Student: Which surface does the binder cover on this target, a cytochrome c domain-containing protein from Burkholderiaceae?

The target sequence is MKIRLNSFALAGVLLAGTMGAASGAPADATTTASANVPSFDNAQVAHGKSLYSSACAKCHGASLQGMAGPALSGPAFAPTGHSHLTIGGIYKYMSSNMPADRPGQMKDQEYADIMAFLLYSNGYRPKATKLTADMARTSSTPLVAGPGQ

The starting binder, a 71-residue minibinder, is DSYFNRLSAAQKRRLLDFMFYLYADRFGELSDDAARLYRALRAARPGNDRFDYSGRYRRVRALRREREARQ

The predicted pose of the binder on its target:
């Protein structure tokens, strides 16, 4: 059996040990999905819940189950694994078109607080950093079920 | 029920449009009947019929309910 060490400079230049460890790391699905979720805090969840109850629940249900409007929790809204919807897409739609009786009339940060409540209600956990309207609007994170639910 | 019937035409339109927004891509993944209805509604979307949105909404919900009942 003949060993071809002619991969001498070229193949070995990749530093297989280091490159394998670094490039072999879960650099794609797991890390990207978790790291790209916008942060929100507990105060936003509480304020978003209050805003949801007064402005949204009459159409979407007190438990986000859907009534005249569609459900805002569970697999129809935030499926496991994959979604063509993004957090930014939902934020932009909601901030322009909702509530149905007073579309676009809440402040941008109020819509961000409602988004935080929706994320919390779909299994995402709050952190220390507030979700700003700009962070919500620009998020390309797929809207999927959060890890805690 | 009378709850849906008490909504204004503008409110019904916004809820129907939100339904289309949420389910457009997932209708193809969730149900063949929903995907056919979505494509038919999209193809017939002239933007000139403000008052018939509730018919579309009820039809989509009815088809989804019938499919779930057969499972």
């Amino acid at each position: 059996m003949k060993i071809r060490l002619n991969s001498f400079a070229l193949a070995g230049v990749l530093l297989a040990g280091t490159m394998g460890a670094a490039s072999g790391a879960p650099a794609d699905a797991t890390t990207t999905a978790s790291a790209n979720v916008p942060s929100f805090d507990n105060a936003q969840v509480a304020h978003g819940k209050s805003l949801y109850s007064s402005a949204c629940a009459k159409c979407h249900g007190a438990s986000l189950q859907g009534m005249a409007g569609p459900a805002l929790s569970g697999p129809a809204f935030a499926p496991t694994g994959h979604s063509h919807l993004t957090i930014g897409g939902i934020y932009k739609y909601m901030s322009s078109n909702m509530p149905a009786d007073r579309p676009g009339q809440m402040k941008d940060q109020e819509y961000a607080d409602i988004m935080a409540f929706l994320l919390y209600s779909n299994g995402y956990r709050p952190k220390a950093t507030k979700l700003t309207a700009d962070m919500a609007r620009t998020s390309s994170t797929p809207l999927v079920a959060g890890p805690g639910q | 029920d009378s709850y849906f019937n008490r909504l204004s035409a503008a409110q019904k339109r916004r809820l129907l449009d939100f339904m289309f927004y949420l389910y457009a891509d997932r209708f193809g993944e969730l149900s063949d009947d929903a995907a056919r209805l979505y494509r038919a509604l999209r193809a017939a979307r002239p933007g000139n019929d403000r008052f018939d949105y509730s018919g579309r909404y009820r039809r989509v919900r009815a088809l989804r309910r019938e499919r779930e009942a057969r499972q």

Tutor: The site is made of loops and short stretches of helix. All structures and binding effects here are computed predictions, with no experimental measurements behind them. Each candidate edits the binder and is compared with the reference, the best design so far.

Student: What happens with Y3M, F18H, Y21W and E29Y together?

Tutor: That candidate is predicted to bind worse. The edits span the first helix and its flanking loops, but neither this design nor the start docks convincingly, so contacts offer no explanation.

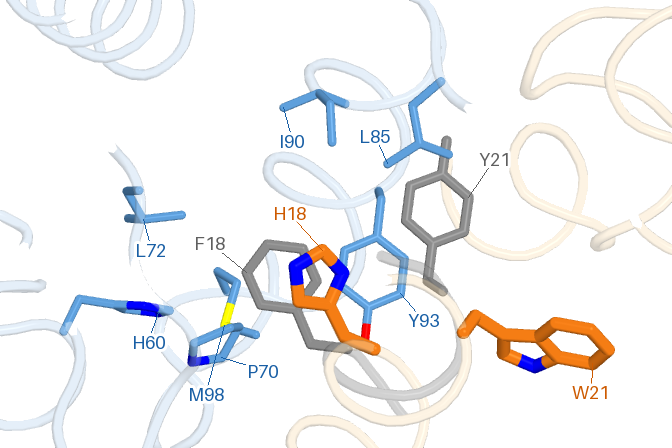
F18H and Y21W near target Pro70, Ile90 and Tyr93, with old side chains gray, new ones orange and target residues blue. Only one of the repeated predictions is pictured each time, with dashes for its possible hydrogen bonds; a bond that most other predictions lack is treated as absent in the text.

Student: And F18Y alone?

Tutor: Computed binding goes down. The edit adds a hydroxyl to a first-helix ring, but its surroundings remain uncertain.

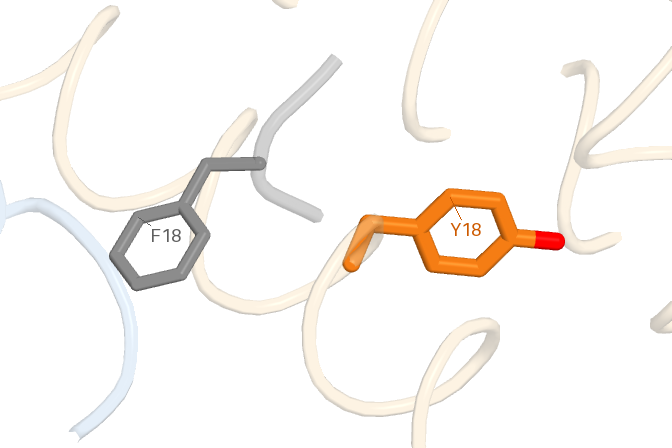
F18Y, with no target residue close enough to draw.

Student: What about L22Y, in the same helix?

Tutor: It comes out behind in the prediction. Tyrosine is bulkier and more polar than leucine, though without a reliable pose the cause is unclear.

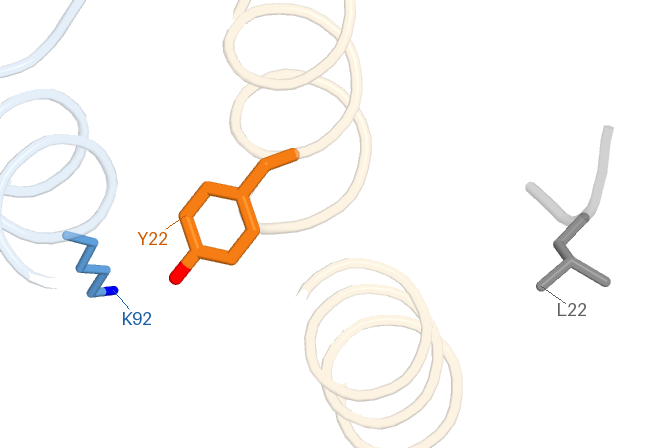
L22Y beside target Lys92.

Student: Suppose we combine L15A, D17Y and Y23F with R61V in the third helix?

Tutor: The set is expected to hurt. There is still no trustworthy placement, and the start remains the reference.

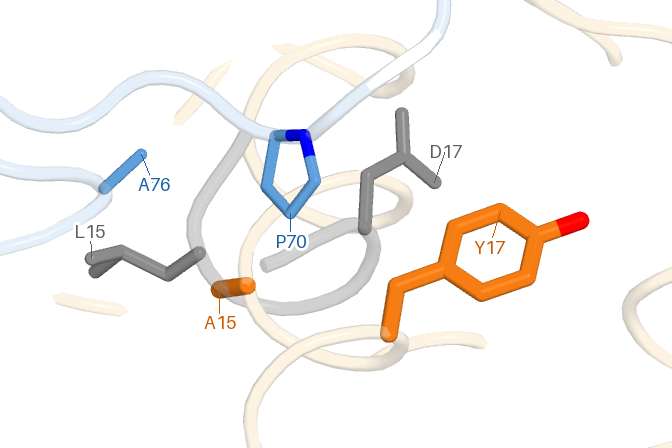
L15A and D17Y, with target Pro70 and Ala76.

Student: How do D1S and Q11T fare?

Tutor: They are predicted to improve binding, and this becomes the reference. A credible pose now appears. Ser1, at the binder's tip, makes no lasting contact, while Thr11 in the first helix rests against target Ala100 and Asp101. A compact threonine may suit that loop, but the edits arrive together and share the credit.

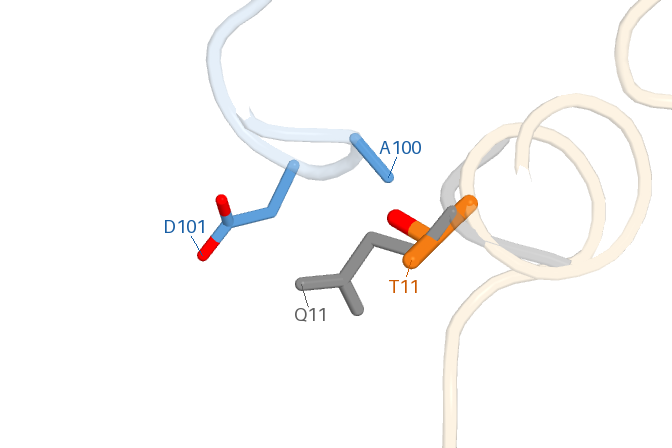
Q11T beside target Ala100 and Asp101.

Student: What about R14H, L22Y, Y23F and D25L, all in the first helix?

Tutor: Computed binding falls sharply, and the pose becomes unreliable. In the reference, Arg14 hydrogen-bonds to the backbone of target Ala100, Leu22 lies against target Pro70 and Phe77, and Asp25 meets target His84. Tyr23 only grazes the surface. Disturbing several contacts at once may be too much.

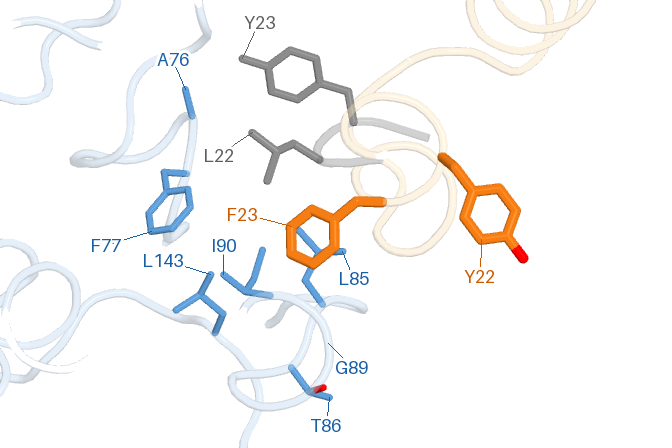
L22Y and Y23F, with target Ala76, Phe77, Leu85 and Ile90.

Student: What does A40D do in the second helix?

Tutor: It comes out ahead in the prediction and is carried forward. Neither side chain holds a contact with the target, and binder Tyr21 even loses its packing on target Ile90, so the contacts do not explain the gain.

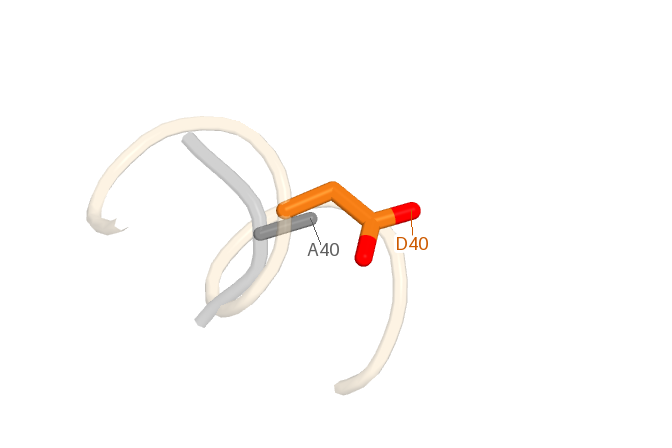
A40D, with no target residue close enough to draw.

Student: And Y21I with E68M?

Tutor: The pair is predicted to bind worse. Binder Tyr21 packs on target Leu85 and Tyr93 and hydrogen-bonds with His84 and Gly89. Isoleucine keeps Tyr93 and meets target Leu10, but loses those bonds. Met68, in the third helix, gains packing on target Pro75 and Ala76. The pose also shifts, so losing the ring is only one possible cause.

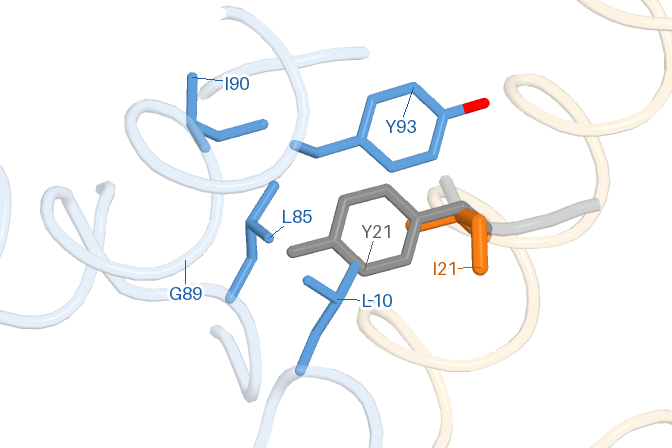
Y21I among target Leu10, Leu85, Gly89, Ile90 and Tyr93.

Student: What if the only edit is Y21W?

Tutor: Computed binding drops. Tryptophan covers target Leu85, Gly89, Ile90 and Tyr93, but tyrosine's hydrogen bonds disappear. The binder shifts, and its Tyr57 loses a bond to the backbone of target Met67. In this setting, the extra packing apparently does not repay those losses.

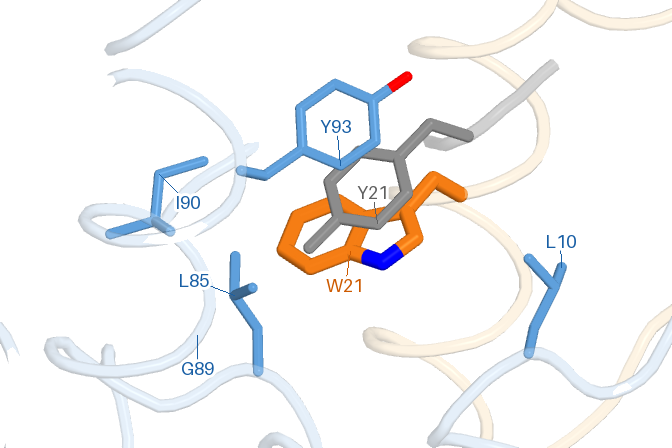
Y21W with target Leu85, Gly89, Ile90 and Tyr93.

Student: How about Y23K and L30K?

Tutor: They come out far behind in the prediction, with no dependable pose. Binder Tyr23 only brushes target Pro70 and Ala76, and Leu30, in the loop after the first helix, has no stable target contact. Charging these hydrophobic positions might unsettle the binder itself.

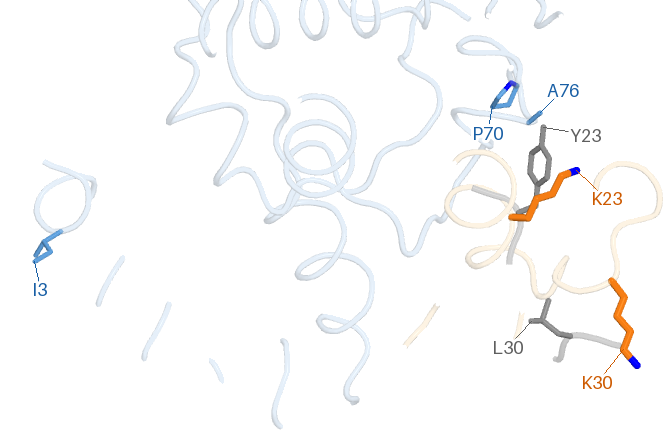
Y23K and L30K, with target Ile3, Pro70 and Ala76.

Student: And L30T by itself?

Tutor: It is expected to hurt, although binder Tyr23 gains packing on target Ala76. Neither leucine nor threonine engages the target, so any effect is probably indirect.

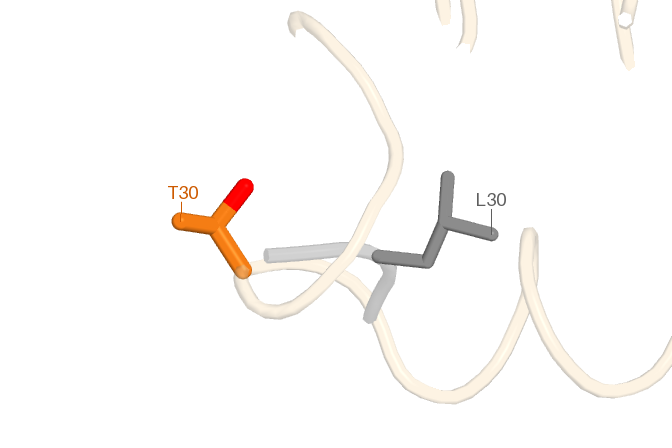
L30T, with no target residue close enough to draw.

Student: What does R61Y do?

Tutor: The candidate is predicted to bind worse. Binder Arg61 skims target Met67, and tyrosine skims Pro70 instead. The edit gives up a flexible, charged side chain without finding real packing, which may be the cost.

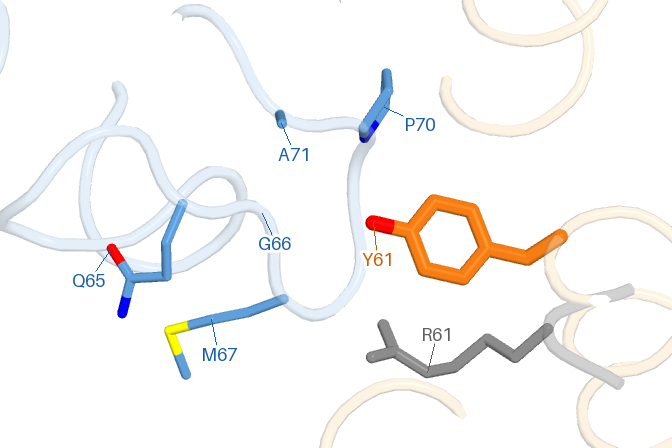
R61Y near target Met67 and Pro70.

Student: And R14I?

Tutor: Computed binding is about level, so the reference stays. Isoleucine loses arginine's hydrogen bond to target Ala100, keeps the packing on Ala100 and Pro103, and adds Asn97 and Met98. Wider packing seems to offset the missing bond.

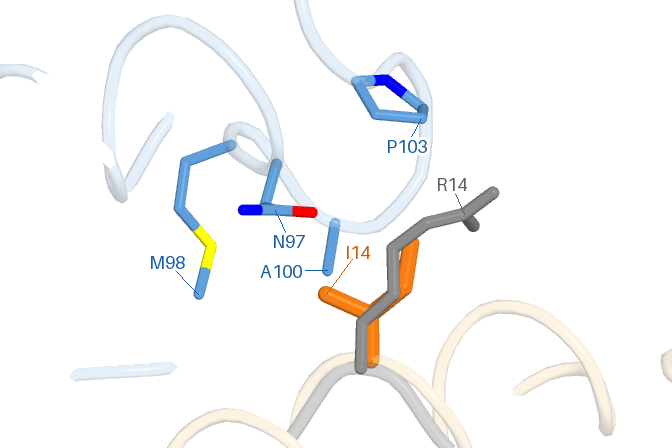
R14I with target Asn97, Met98, Ala100 and Pro103.

Student: What about M19E with R39M?

Tutor: Predicted binding goes down steeply. Binder Met19 lies over target Gly69 and Pro70, whereas glutamate keeps only Pro70. Binder Tyr57 also loses its bonds to the backbone of target Met67 and Ala68. A charge on this nonpolar patch is a plausible culprit, though R39M, away from the interface in the second helix, could contribute.

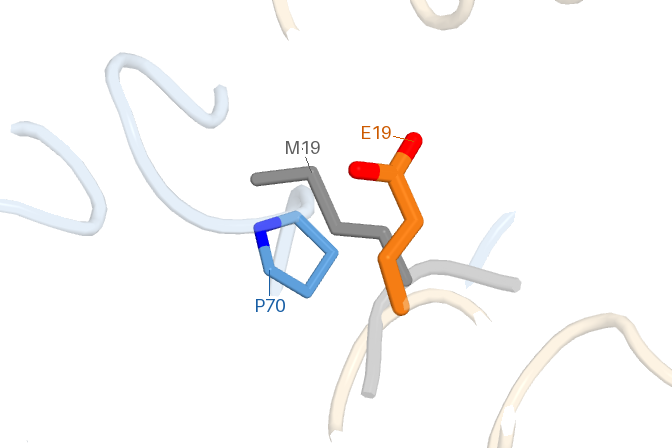
M19E beside target Pro70.

Student: Suppose we make L15V, R26Q, A35G and R64K?

Tutor: The prediction hardly moves, and the edits are not kept. Binder Val15 touches target Ala68 and Ala100 more lightly than leucine does. Gln26 gives up a hydrogen bond to the backbone of target Ala76, Lys64 loosens its hold there, and Gly35 stays off the interface. These contacts look dispensable, unless opposing effects cancel.

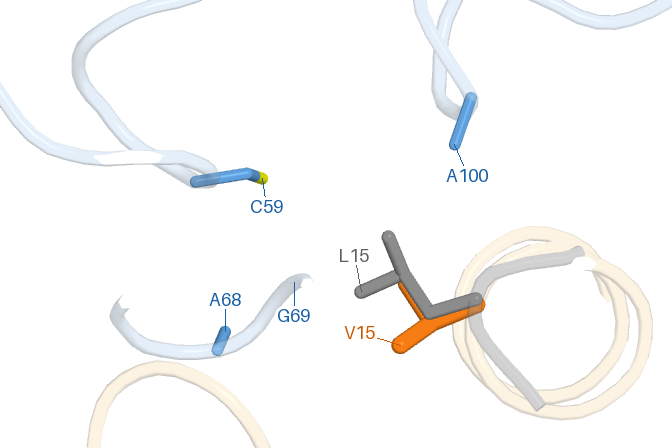
L15V near target Cys59, Ala68, Gly69 and Ala100.

Student: How does L30M compare?

Tutor: It comes out behind in the prediction. Methionine makes no firm target contact either, and binder Tyr57 loses its bond to target Met67. With threonine also unfavorable, leucine's particular shape may support the binder's loop.

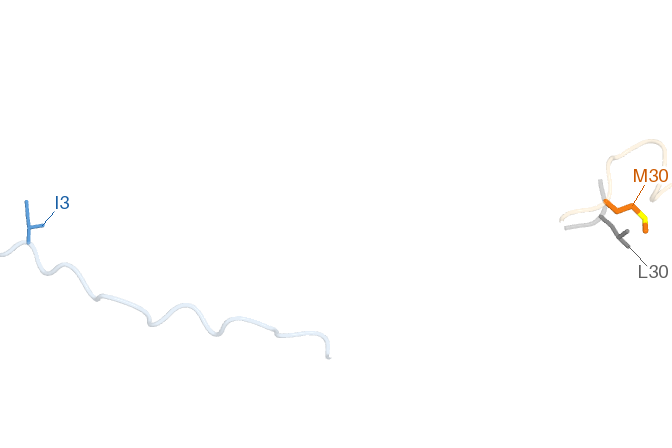
L30M with target Ile3.

Student: What about D25Q?

Tutor: It is predicted to bind far better and becomes the reference. Binder Asp25 merely rests against target His84. Gln25 packs on Leu85 and forms backbone-to-backbone hydrogen bonds with His84 and Leu85. Binder Phe18 also reaches target Ile90, although Tyr57 loses its bonds to target Met67 and Ala68. Since the new bonds use the main chain, I infer that a longer, neutral side chain lets this end of the helix settle against the loop.

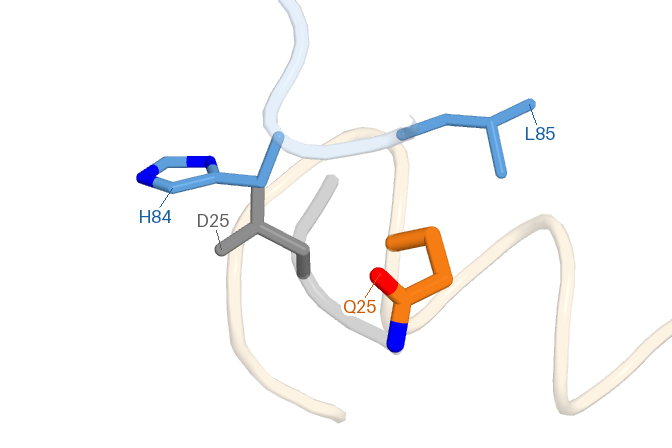
D25Q with target His84 and Leu85.

Student: And F4Y, in the binder's opening loop?

Tutor: Computed binding plunges. Both rings pack on target Ala68, but the pose moves. Binder Tyr53 gains contacts from target Met67 to Gly69, while binder Asp17 and Phe18 lose hydrogen bonds to target Tyr93. The added hydroxyl seems to favor a poorer placement.

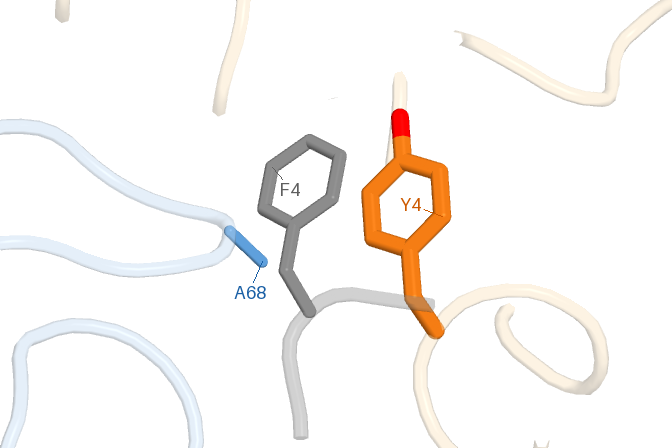
F4Y beside target Ala68.

Student: What happens with L15V, Y21W, Y57H and E68V?

Tutor: The combination comes out ahead in the prediction and is kept. On the binder, Val15 makes lighter contact than leucine, while Trp21 trades a hydrogen bond to target Gly89 for packing on Gly89 and Ile90. His57 leaves target Pro70 to pack on Ala68 and bond to its backbone. Val68 settles on target Pro75 and Ala76, a nonpolar spot that glutamate hardly reaches. Binder Arg61 gains a bond to target Met67, while binder Asp17 loses its bond to target Tyr93. No single edit can take the credit. Y21W alone is unfavorable on an earlier reference, so its value may depend on context, or the other edits may outweigh it.

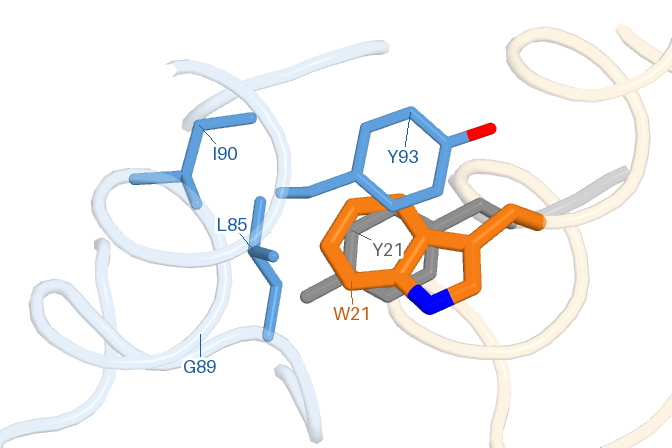
Y21W with target Leu85, Gly89, Ile90 and Tyr93.

Student: Which design is best overall?

Tutor: That one, carrying D1S, Q11T, L15V, Y21W, D25Q, A40D, Y57H and E68V. It is predicted to bind far better than the start, with a confidently modelled interface.

Its sequence is SSYFNRLSAATKRRVLDFMFWLYAQRFGELSDDAARLYRDLRAARPGNDRFDYSGRHRRVRALRRERVARQ

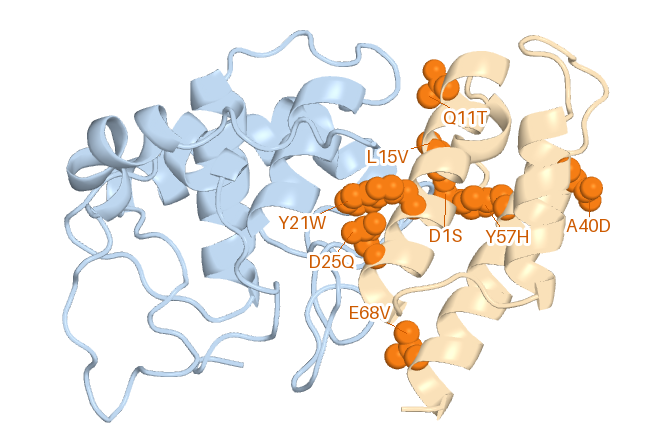
The final complex, with the target pale blue, the binder pale orange and side chains that differ from the start as orange spheres.

Student: So what does this target want from a binder?

Tutor: The predictions favor a helix with a hydrophobic face. Binder Phe18 sits centrally among target His60, Pro70, Leu72, Ile90, Tyr93 and Met98. Met19 and Leu22 cover target Pro70, with Leu22 also reaching Phe77, and an aromatic residue at binder position 21 lies over target Leu85 and Tyr93.

Around that core, they favor neutral Gln25 against the target's His84 and Leu85, the clearest single-edit gain. By target Ala100, the binder uses compact Thr11 and accepts arginine or isoleucine at position 14. Binder Arg26, His57 and Arg61 hydrogen-bond to exposed target backbone, while Tyr3, Phe4 and Val68 pack at the edges.

The predictions argue against adding a hydroxyl to binder Phe4, replacing Leu30 or putting tyrosine at position 61. Less certainly, they disfavor tyrosine at binder positions 18 and 22 and charges at 19 and 23. Extra contacts alone are not enough, especially when the pose shifts to make them.